The starting design is a nanobody modelled against a pyridoxamine 5'-phosphate oxidase-like protein from Microbacteriaceae, its CDR2 lying across a helix and neighbouring strands. All structures and binding effects here come from computation, not experiment.

Target sequence: MSDVESDPVALLTEEDCWALLERGALGRLAVAVDGVVDLYPVNYAVDRRRILFKTNPGTKLAALTVNRHVAFEIDGTDEQSAWSVVVKGEARPLETMAEQFDAERLPIVSWLPTAKSRVVVLVPTSVSGRGFLRGEEPDAAWY

Starting nanobody: DVQLQASGGGSVQAGGSLRLSCVASQNLSNFYLLGWYRQVPGSQRERVALIISGVIIYAGSVEGRFTISRDNAKNSIYLQMNNLKPEDSAVYYCRAASRGTYWGQGTQVTVSS

The predicted pose of the binder on its target:
Amino acid sequence: MSDVESDPVALLTEEDCWALLERGALGRLAVAVDGVVDLYPVNYAVDRRRILFKTNPGTKLAALTVNRHVAFEIDGTDEQSAWSVVVKGEARPLETMAEQFDAERLPIVSWLPTAKSRVVVLVPTSVSGRGFLRGEEPDAAWY
Amino acid sequence: DVQLQASGGGSVQAGGSLRLSCVASQNLSNFYLLGWYRQVPGSQRERVALIISGVIIYAGSVEGRFTISRDNAKNSIYLQMNNLKPEDSAVYYCRAASRGTYWGQGTQVTVSS
């Protein structure tokens, strides 16, 4: 019936979002602890539509096991356009030997030279993405 | 409004090749996303290949066999499909997105064993 559809909001599909997430390696994790929001750059991998990254003990990232709600973001640009993808969900450390074994094959880089890193999984509750042309002001409703 | 016209589909035996074309009614620089999707009746439309802000992404099932490209002078997007398999049979749709998303009318690809 209708082969052409106009969407007044420049949204990426969920499949577009995962395709972009799967090509990337670095993102930003937002974590709230006691009402304070901190932002952490993390190297990550995607596995079965989940986000996996390593943490170092003794950091504020250890609070991820107390605060179960997080947001994760990646973005990109070229000369004419930009895009961003946000994943919201619950973060937890990997718990089983099977999970830990499976994660060893993933290319998750540790930023610190320590063998004590642990893998955290972000299980998504939502994924959203946006795109726009550079120099174009988004409608106020976007913000 | 944006119009996309897809063409180049047809019937081919497994192992063959086809090149799909999609002509846009506007300059391709007006879009941050250009791509090809496909749909088998009764299934959801699935991603085949995308160009998003210069990043090219393929579905795993077509990587190494299909190539997306663009010709800005002709306002055209292409999908070169090599080593075709019966499971590649579908209606192929081109897509362009900016503030809205636009779809072509589709072109049928049929690959026989």

Numbering is sequential along each chain, not by an antibody scheme. In CDR2, Ile52 rests on target Leu20 and Trp83, Val55 and Ile57 lie against target Arg23, and Ser53 hydrogen bonds to target Ser81. Tyr32 of CDR1 covers target Ala10, Leu12, Gly131 and Phe132. From CDR3, Arg95 and Arg99 form salt bridges with target Asp16 and Asp139, respectively. Each design is made from the running best, initially this sequence.

## Design 1

F31L + G100L scores level with the start, which remains the running best. Binder position 31 still only grazes target Leu133, and Leu100 brushes target Asp7 and Pro8. Binder Thr101 gains contact with target Asp7 while Tyr32 loses target Ala10, apparently an even trade.

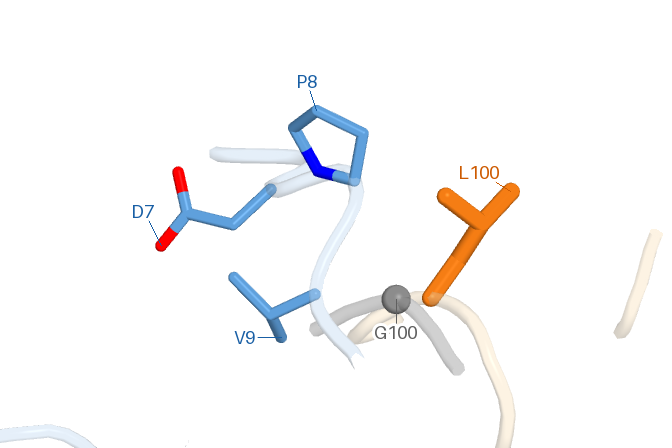
G100L beside target Asp7, Pro8 and Val9, with the old residue gray, the new orange and the target blue. The close-ups each come from a single predicted structure, whose polar contacts are dashed; some don't hold up in repeat predictions, and the text doesn't count them.

## Design 2

G54Y + I57F is predicted to destabilize the complex severely and is dropped. Gly54 made a backbone hydrogen bond to target Asp78, and Ile57 fitted against the target helix. The aromatic rings may be too bulky, but the variant cannot be placed reliably enough to tell.

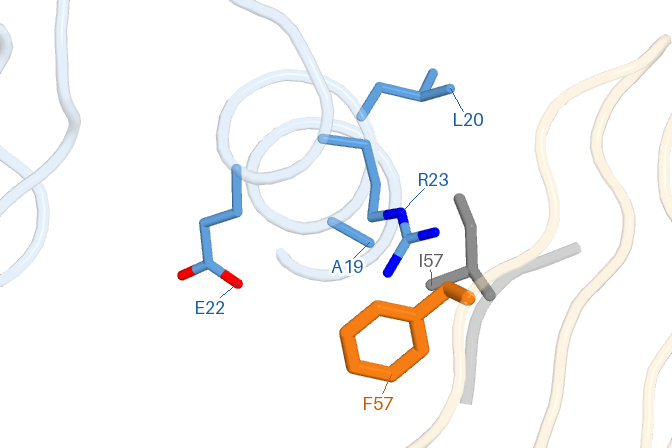
I57F with target Ala19, Leu20, Glu22 and Arg23.

## Design 3

With V55W + S98R, predicted affinity increases, giving a new running best. Where valine reached only target Arg23, Trp55 also covers Leu20, Gly24 and Trp83. Arg98 replaces a barely engaged serine, leaning on target Leu133 and pairing with Glu136. Either gain could outweigh the lost hydrogen bond from binder Tyr37 to target Asp16.

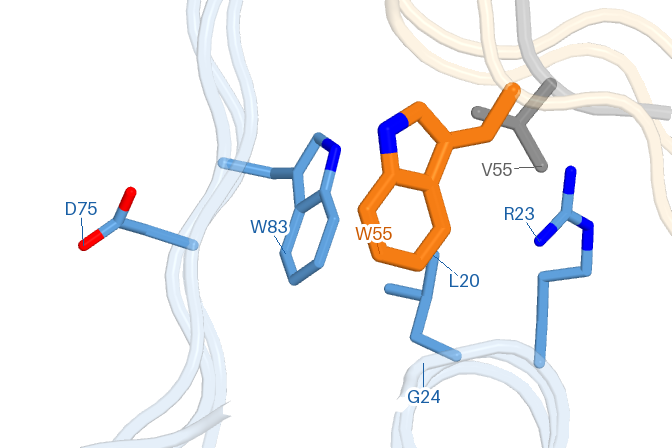
V55W among target Leu20, Arg23, Gly24 and Trp83.

## Design 4

I52L + G54A scores far below the running best. No dependable pose emerges, so the fate of Ile52's contacts with target Leu20 and Trp83 is unknown. Both edits are chemically modest, which suggests that CDR2 is sensitive to side-chain branching or to losing glycine's backbone freedom.

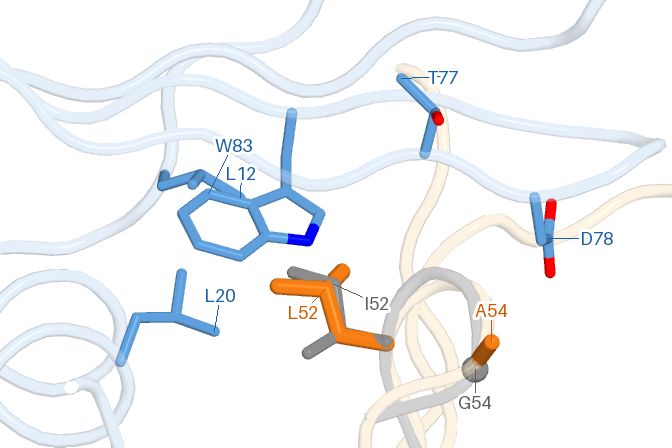
I52L + G54A near target Leu20, Asp78 and Trp83.

## Design 5

The predicted effect of S53R + R99Q is strongly negative. Ser53 sat against target Thr77 and bonded to Ser81, while Arg99 by now paired with target Glu136. Crowding at 53 or the lost charge at 99 could be responsible, though the new arrangement is uncertain.

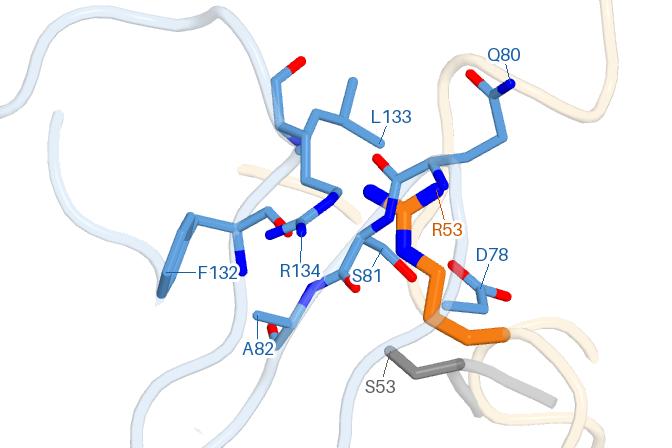
S53R laid onto the earlier pose, near target Asp78, Ser81 and Phe132.

## Design 6

Y32L + T101N is expected to be a much stronger binder and becomes the running best. Leu32 keeps target Gly131 and gains Leu133, but gives up tyrosine's contacts with Ala10, Leu12 and Phe132. Asn101 merely skims target Thr13, and binder Arg99 loses its salt bridge to target Glu136. These contacts do not explain so large a gain.

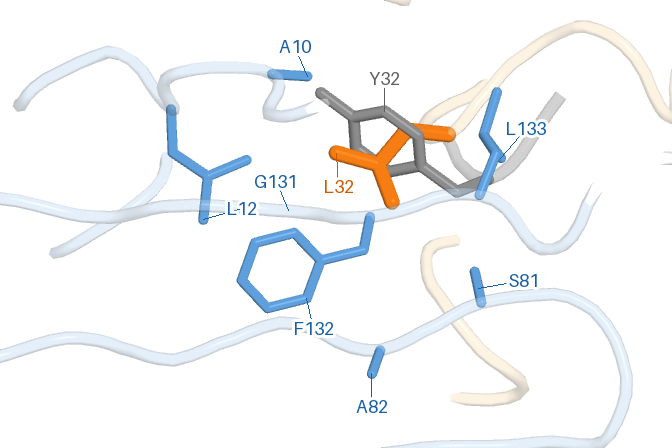
Y32L with target Ala10, Leu12, Gly131 and Leu133.

## Design 7

Predicted affinity decreases sharply with F31D + N101Y. The old side chains only brushed target Leu133 and Thr13, and the variant has no trustworthy placement, so the cause is unclear. Phe31 might help shape its own loop in a way that aspartate cannot.

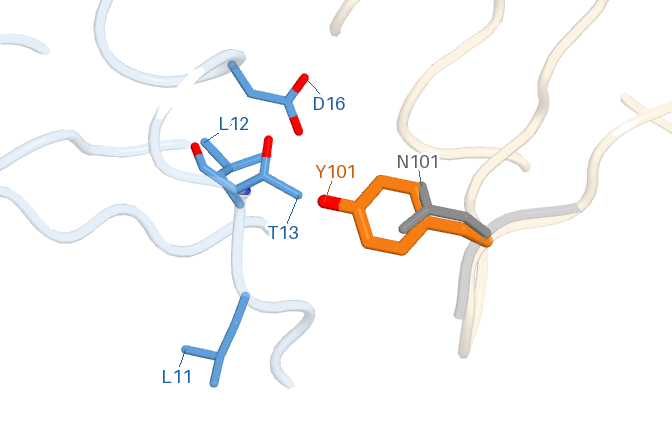
N101Y laid onto the earlier pose, near target Leu11, Thr13 and Asp16.

## Design 8

W55L + I57E + R98I + R99Y scores far below the running best. Of tryptophan's partners, Leu55 retains only target Trp83, which binder Ile52 now loses. Glu57 leaves target Leu20 and brings its negative charge close to Glu22. Ile98 holds target Leu133 and Tyr99 settles along target Pro8 to Ala10, but this seemingly cannot offset the disruption in CDR2.

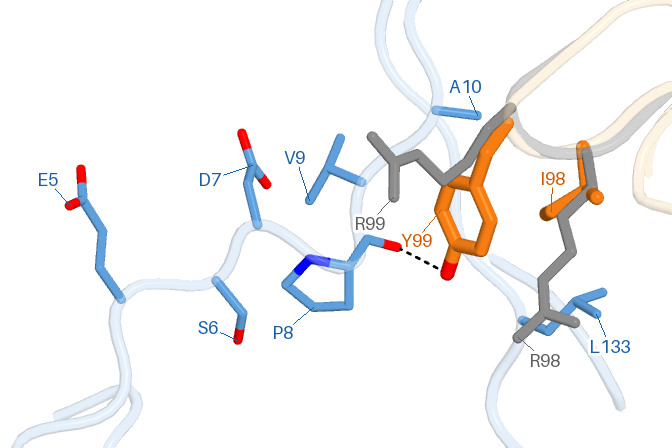
R98I + R99Y beside target Pro8, Val9, Ala10 and Leu133.

## Design 9

S29L + N30R + I57M + R98Y is predicted to stabilize the complex, and all four edits are carried forward. Arg98 rested only on target Leu133; Tyr98 also covers target Ala10 and Phe132, and hydrogen bonds to Glu136 and the backbones of Pro8 and Leu133. A ring with a polar tip suits this mix of nonpolar surface and exposed backbone.

Leu29 picks up target Gln80, Met57 keeps isoleucine's helix contacts, and Arg30 stays peripheral. Binder Leu33 and Arg47 also gain target Leu12 and Glu22, respectively, so the credit cannot go to any one edit.

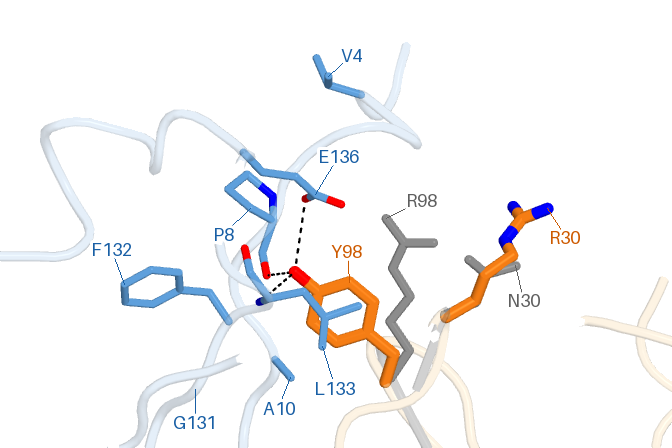
N30R + R98Y with target Pro8, Ala10, Phe132, Leu133 and Glu136.

## Design 10

L32F + Y98S is expected to be a much weaker binder. Ser98 loses the tyrosine's packing and hydrogen bonds, while Phe32 moves off target Leu133 toward Val9 and Leu12. Binder Arg99 finds new bonds to target Val9 and Asp139, apparently too little to compensate.

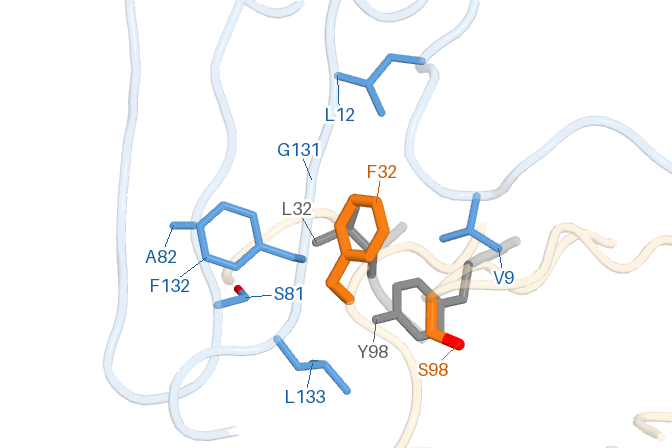
L32F + Y98S near target Val9, Leu12, Gly131 and Leu133.

## Design 11

For S53A + G54D + W55V + Y98S, the predicted effect is large and negative. Ala53 lacks the hydroxyl that bonded to target Ser81, Val55 no longer reaches target Gly24, and Ser98 is almost disengaged. Binder Ile56 also loses its backbone bond to target Arg23. Together these losses probably outweigh Asp54's new hydrogen bond to target Trp83.

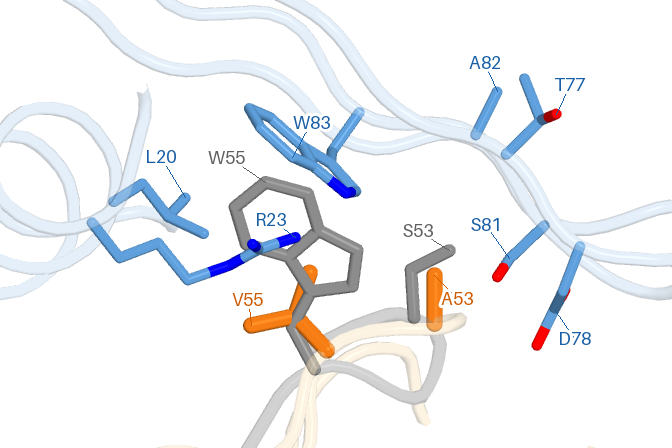
S53A + W55V with target Leu20, Arg23, Ser81 and Trp83.

## Design 12

L50I + G54E scores below the running best. Binder position 50 stays marginal, and Leu33 slips off target Leu12. Glu54 lies against target Asp78 and makes a backbone hydrogen bond to it, but this brings two carboxylates together, a plausible cost.

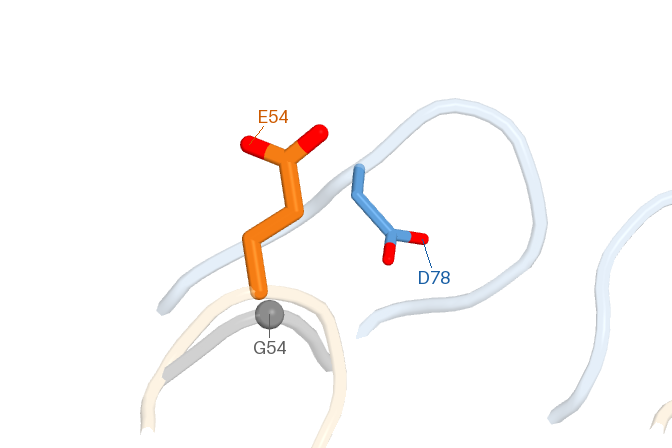
G54E beside target Asp78.

## Design 13

With R30N + L32Y + I52V + Y98S, predicted affinity decreases. Tyr32 recovers its original contacts, Val52 keeps target Leu20 and Trp83, and Asn30 remains at the edge. The likelier costs are the loss of Tyr98's network and the retreat of binder Leu33 from target Leu12 and Asp16.

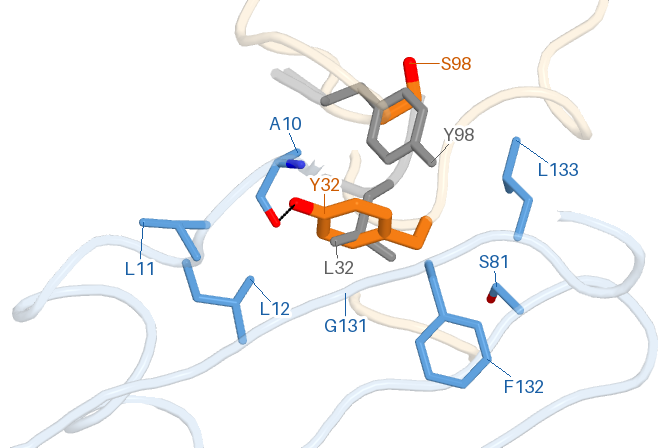
L32Y + Y98S among target Ala10, Leu12, Phe132 and Leu133.

## Design 14

L32Y + L50T + I52K + Y98N is predicted to destabilize the complex greatly, and yields no credible pose. Lys52 would put a charge against nonpolar target Leu20 and Trp83, and Asn98 lacks tyrosine's reach, though both explanations are conjecture.

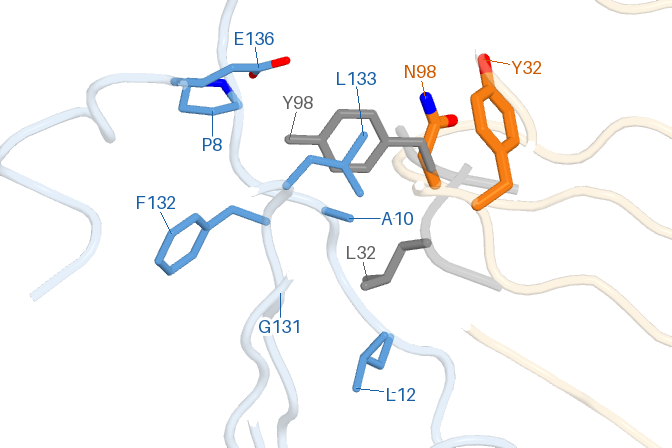
L32Y + Y98N laid onto the earlier pose, near target Ala10, Leu133 and Glu136.

## Design 15

L29G + F31L + M57E + Y98K is expected to be a far weaker binder. Gly29 lets go of target Gln80, and Lys98 keeps only the packing against target Leu133. Glu57 forms a salt bridge with target Arg23 but abandons Ala19 and Leu20, suggesting that charge pairing is a poor substitute for nonpolar cover here.

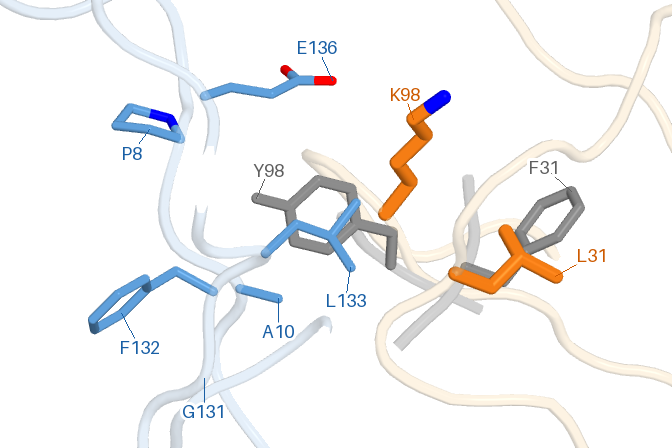
F31L + Y98K with target Pro8, Phe132, Leu133 and Glu136.

## Design 16

I52V + I56S leaves predicted affinity essentially unchanged and is not kept. Valine, β-branched like isoleucine, still meets target Leu20 and Trp83. Binder position 56 bonds to target Arg23 through its backbone, which probably explains why serine serves as well.

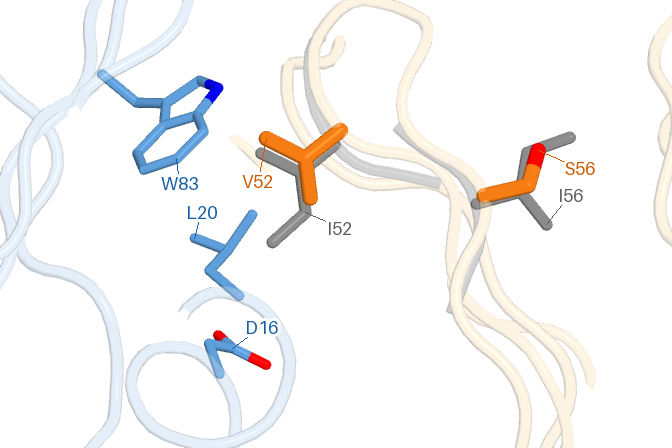
I52V + I56S with target Asp16, Leu20 and Trp83.

## Design 17

I52W + S53N + I56F + R99Y scores far below the running best, with its position on the target unresolved. Larger side chains may overfill the CDR2 site around target Leu20, Ser81 and Trp83. The edits also remove Arg99, which bonded to the backbone of target Asp7 and lay against Pro8 and Ala10.

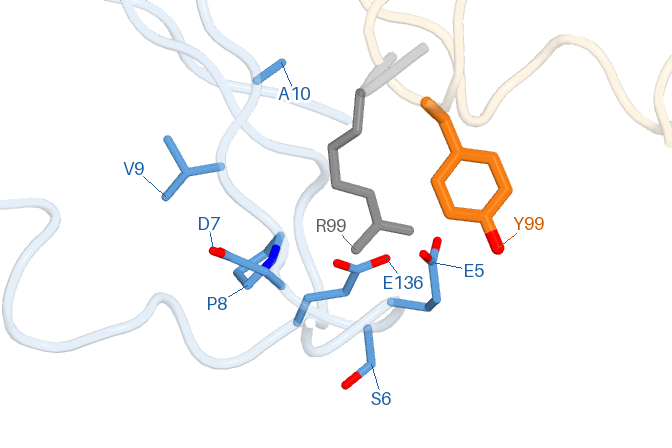
R99Y laid onto the earlier pose, near target Asp7, Pro8 and Ala10.

## What the target wants

The overall best is design 9, which scores far above the start and has a confidently predicted interface. It carries S29L + N30R + Y32L + V55W + I57M + S98Y + T101N.

Final nanobody: DVQLQASGGGSVQAGGSLRLSCVASQNLLRFLLLGWYRQVPGSQRERVALIISGWIMYAGSVEGRFTISRDNAKNSIYLQMNNLKPEDSAVYYCRAAYRGNYWGQGTQVTVSS

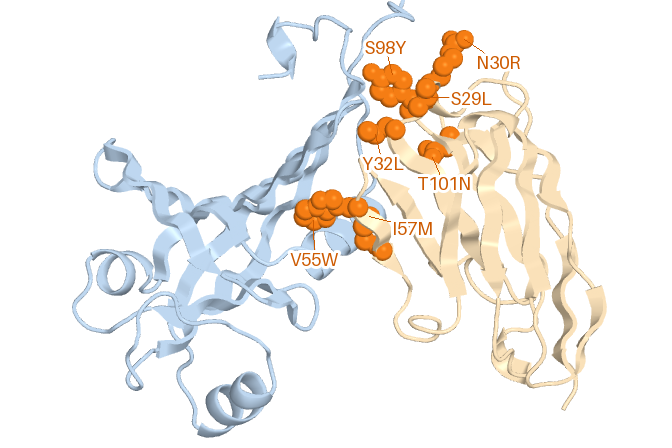
The final complex, target pale blue and binder pale orange, with side chains that differ from the start as orange spheres.

The predictions favor nonpolar cover over target Ala19, Leu20, Arg23 and Trp83: a β-branched residue at binder position 52, tryptophan at 55, and methionine or isoleucine at 57. Around target Leu133 they favor leucine at binder position 32 and tyrosine at 98. Polar contacts complete the interface, with binder Ser53, Arg95 and Arg47 meeting target Ser81, Asp16 and Glu22, respectively, and binder Arg99 holding the backbone of target Asp7.

Because edits always came in groups, these preferences are inferences. Still, the predictions consistently count against designs that replace binder Gly54 or Tyr98, shrink Trp55, put glutamate at 57, or bring bulk or charge to 52 and 53.